The target is the N-terminal domain-containing protein of a bacterial tRNA uridine(34) hydroxylase, and the sequence used may cover only one domain. Its site consists of two helical stretches and an adjoining loop, where aromatic side chains lie among acidic ones. The binder is a nanobody of 122 residues.

Target sequence: MEKQYRVLLYYQYVPIEDPETFTAEHLAFCKELGLLGRILVSAEGLNGTVSGTIEQTDKYMQALKEDPRFASMPIKIDEADGHAFKKCTSVIGMN

Starting binder: QVQLQESGGGSVQPGGSLTLSCAASGYTGYMNHMGWFRQAPGKENEGVAAINTGTGRTTYADSVKGRFTISRDNAKDTVYLRMNSLKPEDTAIYYCASTRGFTATFSYFKYWGQGTQVTVSS

Folding the sequences together gives this model.
Amino acid sequence: MEKQYRVLLYYQYVPIEDPETFTAEHLAFCKELGLLGRILVSAEGLNGTVSGTIEQTDKYMQALKEDPRFASMPIKIDEADGHAFKKCTSVIGMN
Amino acid sequence: QVQLQESGGGSVQPGGSLTLSCAASGYTGYMNHMGWFRQAPGKENEGVAAINTGTGRTTYADSVKGRFTISRDNAKDTVYLRMNSLKPEDTAIYYCASTRGFTATFSYFKYWGQGTQVTVSS
Repeated sequence: MEKQYRVLLYYQYVPIEDPETFTAEHLAFCKELGLLGRILVSAEGLNGTVSGTIEQTDKYMQALKEDPRFASMPIKIDEADGHAFKKCTSVIGMN
Repeated sequence: QVQLQESGGGSVQPGGSLTLSCAASGYTGYMNHMGWFRQAPGKENEGVAAINTGTGRTTYADSVKGRFTISRDNAKDTVYLRMNSLKPEDTAIYYCASTRGFTATFSYFKYWGQGTQVTVSS
């Protein structure tokens, strides 16, 4: 029986006071959970696509829900048979 | 259910040292931040120190910088607050707190311990 994966797609316009620190801490979190993907962070918000198992994506969404900046952010969820990415990358972006 | 248990509080003379410990249990997820808060009699709760559990990055209130050190032992889900050069104004109930969220601001810690008293008096 194959494990199910999800791909999460999301973005939010919201002030991020220290995008460099956010990026480093978010990347560490994704690596700890085993998530893969690409997340663009700026002072004006974030835009990301991540993949992981049901358990990994549930934990990730729980962390988003506990952050007031992202608690109401819509997340598009697609099911998948495996990871869509080879590594987790978090980058600083511009408007 | 997440539970936080503080220990190590007590009474010391000014200039003394104490180390507080906070053991976390009952995890159903990853805690991105842990920290220490304090409340002195008649004052509002204030953040003292916080640490990101993934990167180890620390944040301190200006009033304790250079005197207090937050650290962690991820193998035991324990956070420490080493308090040196203690002053009477450090007298307070100290609370351990945590959140699964990404923000390190002291305003959004969701899980709280019962508190441990620290008294600094001659």

All structures and binding effects described here are computed; none is measured. Residues are numbered sequentially along each chain, not by an antibody scheme.

In the starting model, the binder's CDR1 rests against target Phe29 and Glu32, while CDR2 gathers around target Glu25. In CDR3, Phe102 nestles among target residues including Phe22, His26 and Phe29, and Arg100, Lys110 and Tyr111 meet target Glu66. Each step modifies the best design so far, the incumbent, and is judged against it.

The first step makes two substitutions in CDR3, T103S and T105D. Thr103 has a backbone hydrogen bond with target Asp67, and Thr105 has no lasting contact. Following the pair, the complex shows improved predicted binding, and both enter the incumbent. Ser103 only grazes target Asp67 and Arg69, Asp105 finds no partner, and binder Asn52 loses its hydrogen bond to target Glu25. These contacts do not explain the gain, and neither substitution can be credited alone.

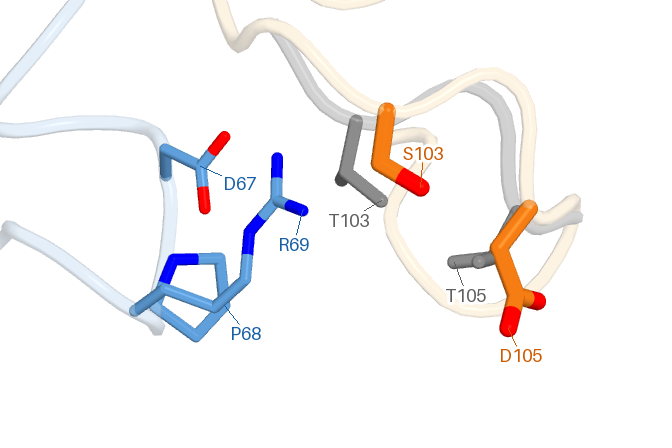
T103S and T105D with target Asp67, Pro68 and Arg69, showing old side chains in gray, new ones in orange and target residues in blue. In every panel, a dashed line is a polar contact in that particular model; a bond that most other predictions lack is treated as absent in the text.

Next, G54R replaces a CDR2 glycine that brushes target Ala28. As modelled, it is a loss for binding. Arg54 lies against target Ala28, Phe29 and Glu32 and forms a salt bridge with the glutamate, while the Asn52 hydrogen bond returns. The added contacts may not repay the cost of replacing a flexible glycine.

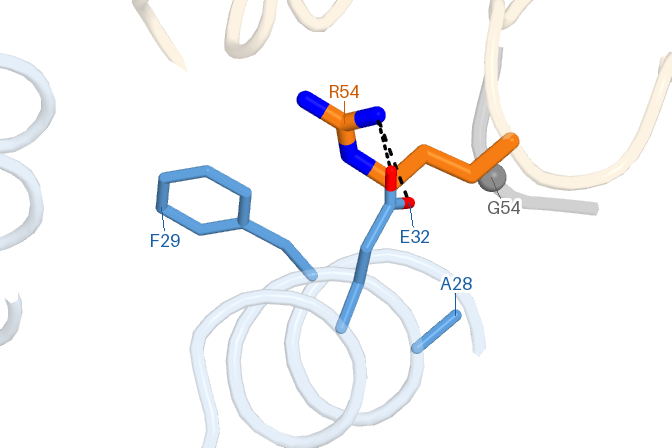
G54R with target Ala28, Phe29 and Glu32.

G101Y alters a CDR3 glycine in light contact with target Ala63, Glu66 and Asp67. It is expected to leave the binder holding the target far less tightly. No reliable pose emerges, plausibly because a ring cannot fit where the loop runs so close to the target.

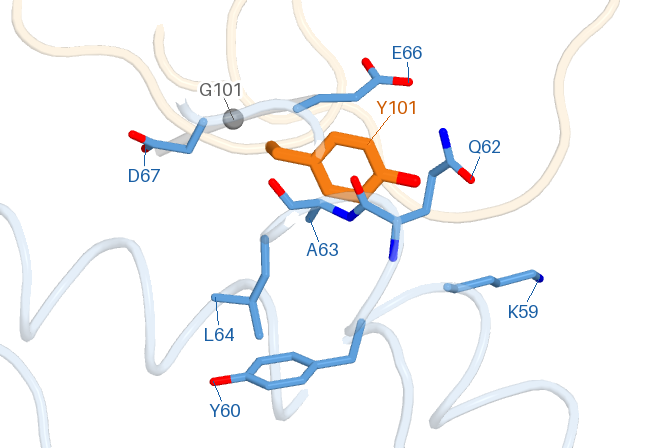
G101Y laid onto the incumbent's pose, with target residues including Ala63, Glu66 and Asp67.

With Y111T, the change falls on a CDR3 tyrosine that leans on target Glu66 and hydrogen-bonds to it. The computed consequence is that binding worsens greatly. Thr111 keeps no steady contact, and binder Lys110 loses a salt bridge to the same glutamate. Threonine is presumably too short to deliver its hydroxyl there.

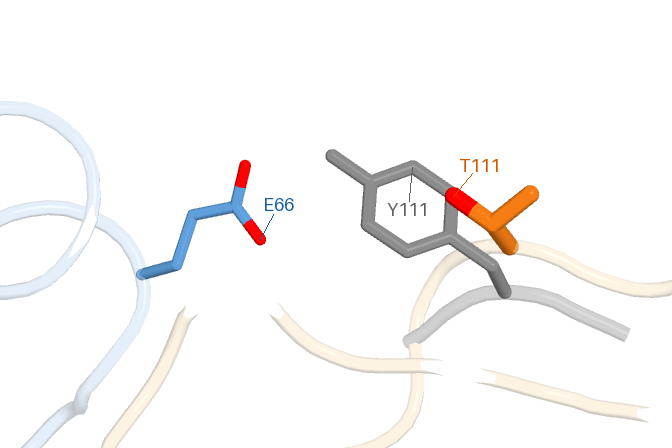
Y111T with target Glu66.

S103E changes the CDR3 serine that skims target Asp67 and Arg69. Predicted affinity after this step is sharply reduced. Yet Glu103 forms a salt bridge with target Arg69, and binder Asn52 regains its hydrogen bond, so the contacts leave the loss unexplained.

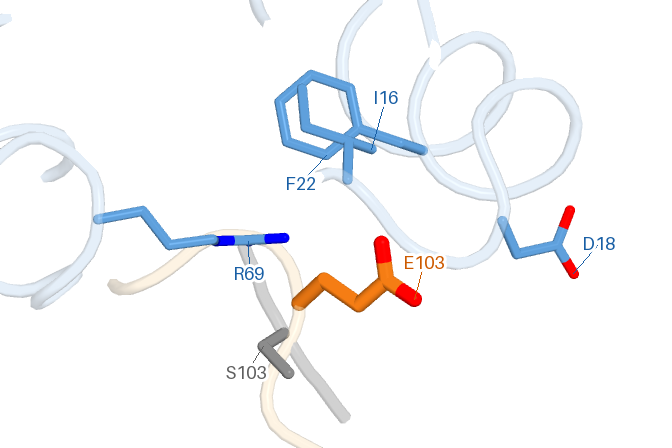
S103E with target Ile16, Asp18, Phe22 and Arg69.

In CDR1, Y30W replaces a tyrosine that, in the incumbent, rests on target Phe29. Following it, the modelled complex shows impaired binding. Trp30 touches target Glu32 as well as Phe29, but the larger ring may fit this helical surface less well.

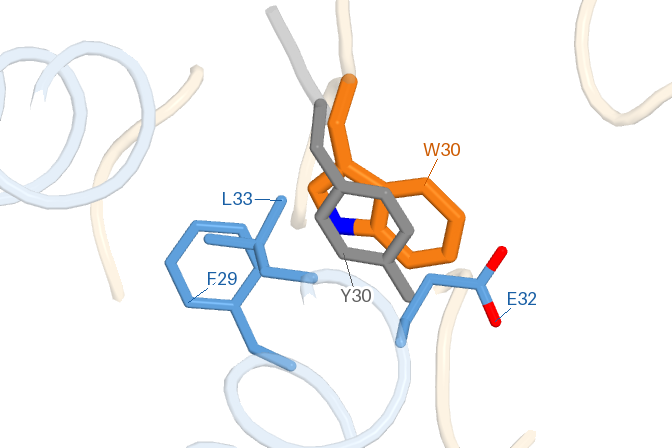
Y30W with target Phe29, Glu32 and Leu33.

T28V and Y111I come together, changing a CDR1 threonine without steady contact and the tyrosine bonded to target Glu66. By prediction, the pair is a large loss for binding. The variant cannot be placed with confidence. The earlier Y111T result makes removal of the tyrosine a likely cause, though T28V may contribute.

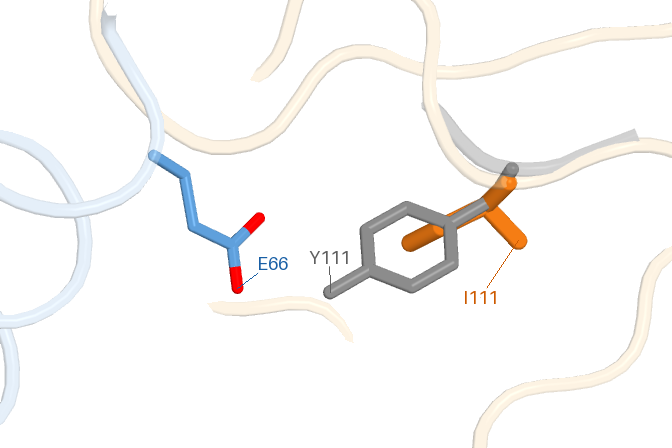
Y111I laid onto the incumbent's pose, with target Glu66.

N52S shortens a CDR2 asparagine lying against target Glu25. The binder is predicted to bind much less tightly. Ser52 scarcely reaches that glutamate, and binder Arg57 loses its salt bridge to it. Binder Phe102 also parts from target Asp67 and Phe70, although binder Thr55 picks up target Ala24. Asn52 thus appears to organize its neighbours.

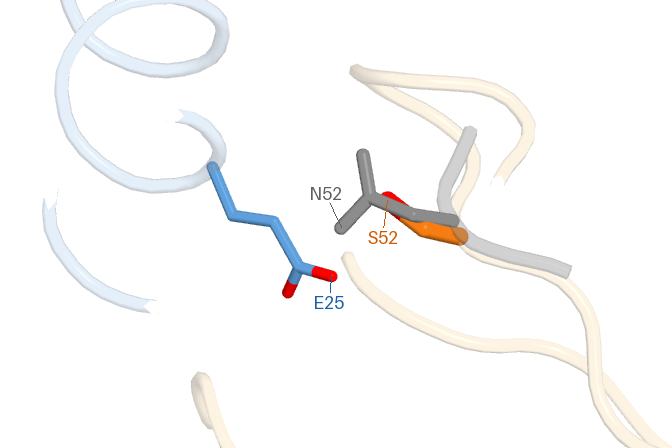
N52S with target Glu25.

Y30L exchanges the ring resting on target Phe29 for an aliphatic side chain. The consequence, as computed, is that binding worsens. Leu30 contacts target Phe29 and Glu32, and binder Lys76 gains a salt bridge to the latter. Nothing in these contacts accounts for the decline.

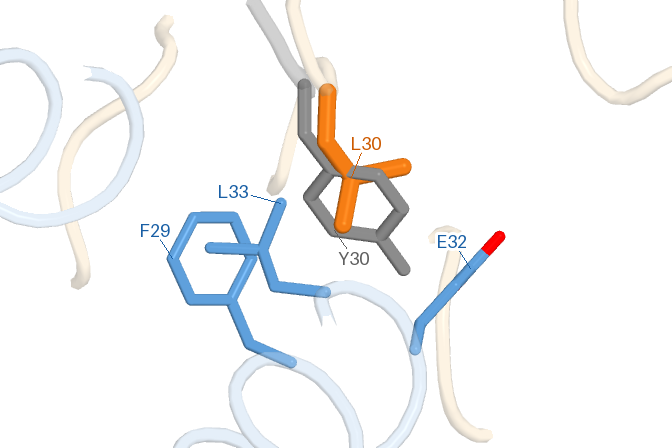
Y30L with target Phe29, Glu32 and Leu33.

Y30G removes the same side chain from beside target Phe29. Expected affinity afterwards is greatly reduced. Gly30 hardly meets the phenylalanine, which suggests that this position must supply some nonpolar surface.

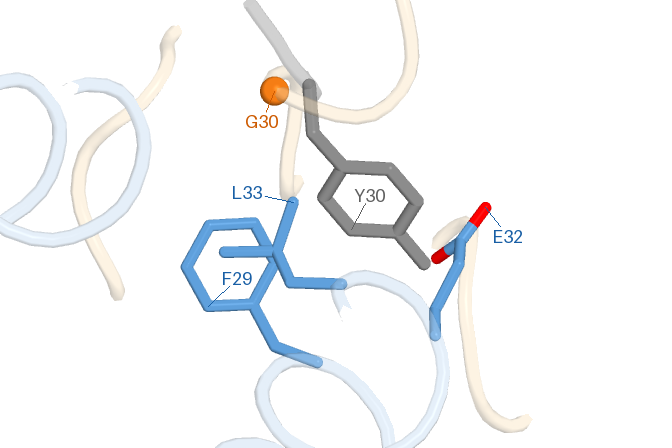
Y30G with target Phe29, Glu32 and Leu33.

Y30I puts isoleucine in place of the tyrosine on target Phe29. Following this substitution, the complex shows improved predicted binding, and Ile30 joins the incumbent. It packs against target Phe29, Glu32 and Leu33. Elsewhere, binder Arg100 gains a hydrogen bond to target Gln62, and Lys110 loses its salt bridge to target Glu66. Neither leucine nor tryptophan engages Leu33, so branching at the β-carbon, next to the backbone, may be what suits this patch.

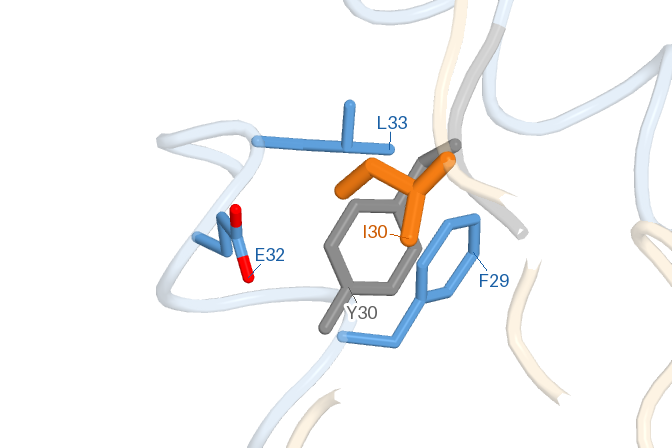
Y30I with target Phe29, Glu32 and Leu33.

H33Y changes a CDR1 histidine that only just reaches target Glu25. In the model it is a gain for binding, and it is carried forward. Tyr33 lies against the glutamate and hydrogen-bonds to it, probably because the longer side chain brings a donor within range. CDR3 contacts also shift: Tyr108 gains packing with target Asp67 and a hydrogen bond to Arg69, while Phe102 gives up packing with target Leu64, Asp67 and Phe70.

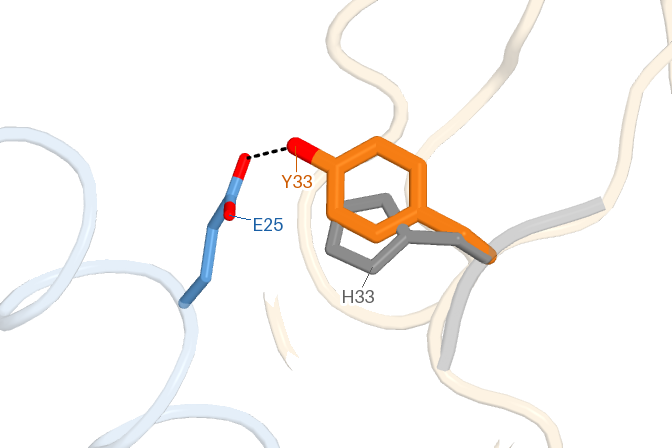
H33Y with target Glu25.

G54R is next paired with S107E in CDR3, where the old residues graze target Ala28 and Pro68 respectively. The pair is expected to leave the binder far more weakly bound. Arg54 again bridges to target Glu32, and Glu107 stays marginal. Binder Ile30, however, loses target Glu32 and Leu33, and Tyr33 no longer packs against target Glu25. This step alone cannot apportion the loss.

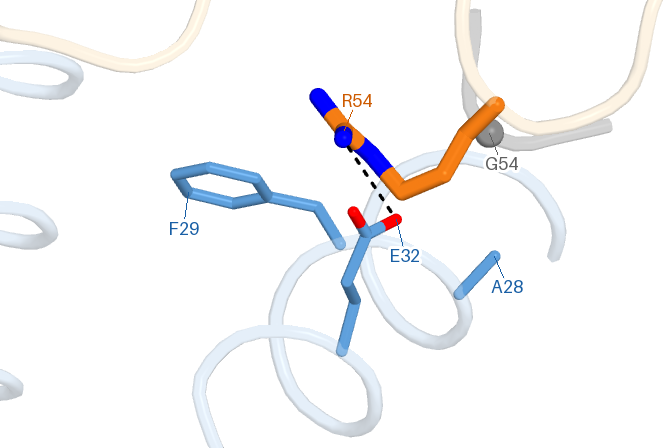
G54R, from the pair with S107E, with target Ala28, Phe29 and Glu32.

G29A with G54R replaces two glycines, one in CDR1 brushing target Lys59 and the other brushing target Ala28. Here the predicted consequence is weaker binding. Ala29 has no steady contact, and Arg54 pairs with target Glu32. Binder Ile30 trades target Glu32 and Leu33 for Lys59 and Gln62, and Tyr33 loses its packing, suggesting a displaced CDR1.

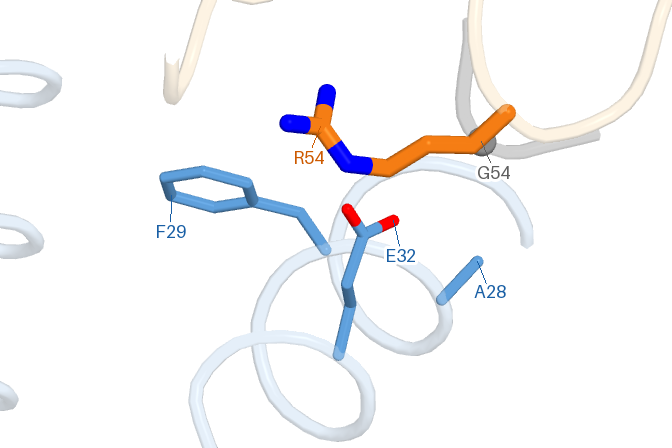
G54R, from the pair with G29A, with target Ala28, Phe29 and Glu32.

G54R is then made alone on the present incumbent, again replacing the glycine near target Ala28. Computed affinity is greatly reduced. The salt bridge to target Glu32 forms, but binder Ile30 loses that residue, Tyr33 loses its packing, and Arg100 its hydrogen bond to target Gln62. Arginine is therefore sufficient for the loss. Since it also fares poorly before Ile30 and Tyr33 are present, it may carry a cost of its own, compounded by competition with CDR1.

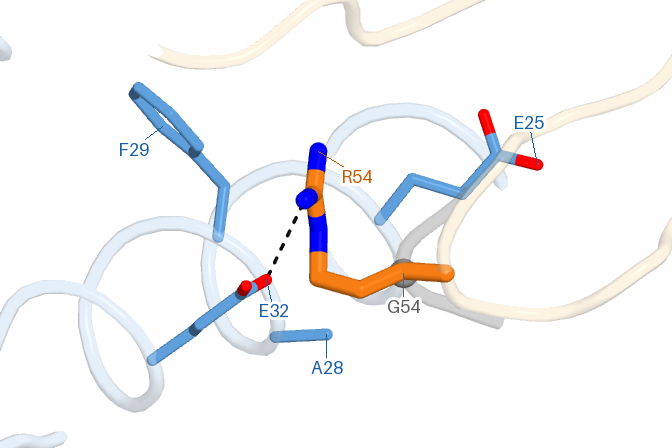
G54R with target Glu25, Ala28, Phe29 and Glu32.

G29A and T53V change the glycine near target Lys59 and a CDR2 threonine with no lasting contact. Following them, the complex shows impaired predicted binding. Neither new residue engages the target, but binder Ile30 loses target Glu32, and Arg100 its hydrogen bond to target Gln62. The effect is probably indirect and cannot be assigned to either substitution.

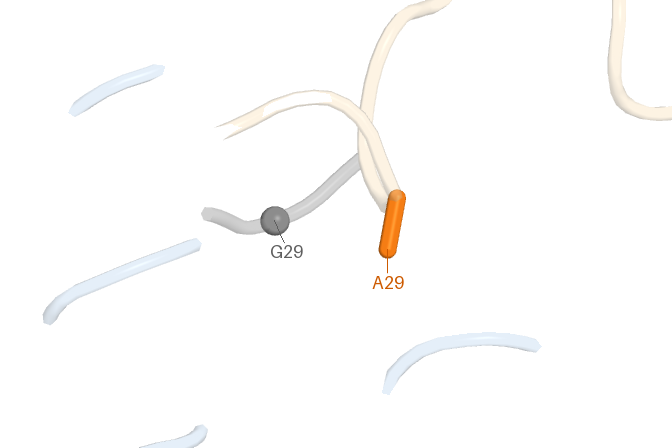
G29A, with the old binder laid onto the new pose and no target residue near enough to draw.

I30V and S107A trim the isoleucine on target Phe29, Glu32 and Leu33 and the serine grazing target Pro68. As modelled, the pair makes little difference to binding, and the incumbent stands. Val30 keeps the same partners and Ala107 remains peripheral, consistent with a preference for β-branching at binder position 30.

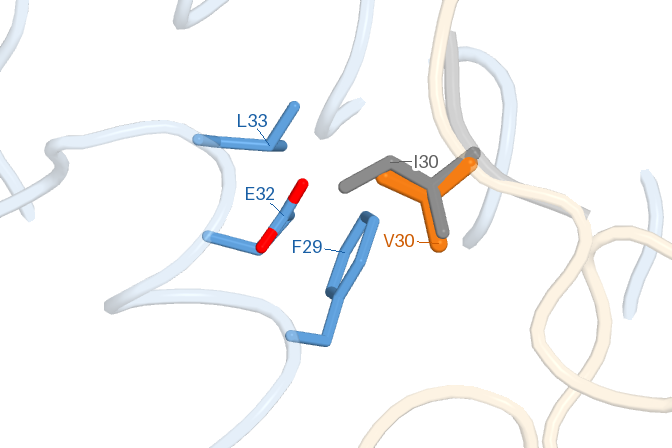
I30V with target Phe29, Glu32 and Leu33.

The best design overall carries Y30I, H33Y, T103S and T105D. It is predicted to bind far better than the starting nanobody, and its interface is modelled with confidence.

Final binder: QVQLQESGGGSVQPGGSLTLSCAASGYTGIMNYMGWFRQAPGKENEGVAAINTGTGRTTYADSVKGRFTISRDNAKDTVYLRMNSLKPEDTAIYYCASTRGFSADFSYFKYWGQGTQVTVSS

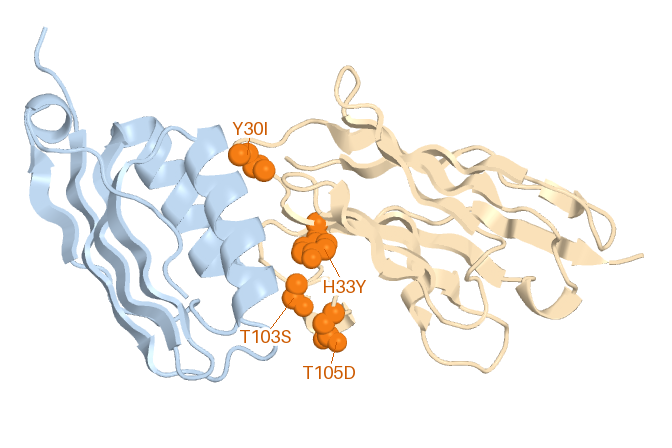
The whole final complex, with the target in pale blue, the binder in pale orange and side chains that differ from the start as orange spheres.

Against this target, the predictions favor a β-branched hydrophobic residue at binder position 30 to cover target Phe29 and Leu33. They also favor clusters of hydrogen-bond donors and positive charges at two target glutamates: binder Tyr33, Asn52 and Arg57 around Glu25, and binder Arg100 and Tyr111 around Glu66. Binder Phe102 occupies the target's aromatic patch and Tyr108 lies along its loop, although these two and the arginines are never varied.

The predictions disfavor bulky replacements for binder Gly54 and Gly101, shorter side chains at positions 52 and 111, and glutamate at 103. A new salt bridge is no reason in itself to keep a substitution, since Arg54 and Glu103 each form one and each lowers predicted affinity.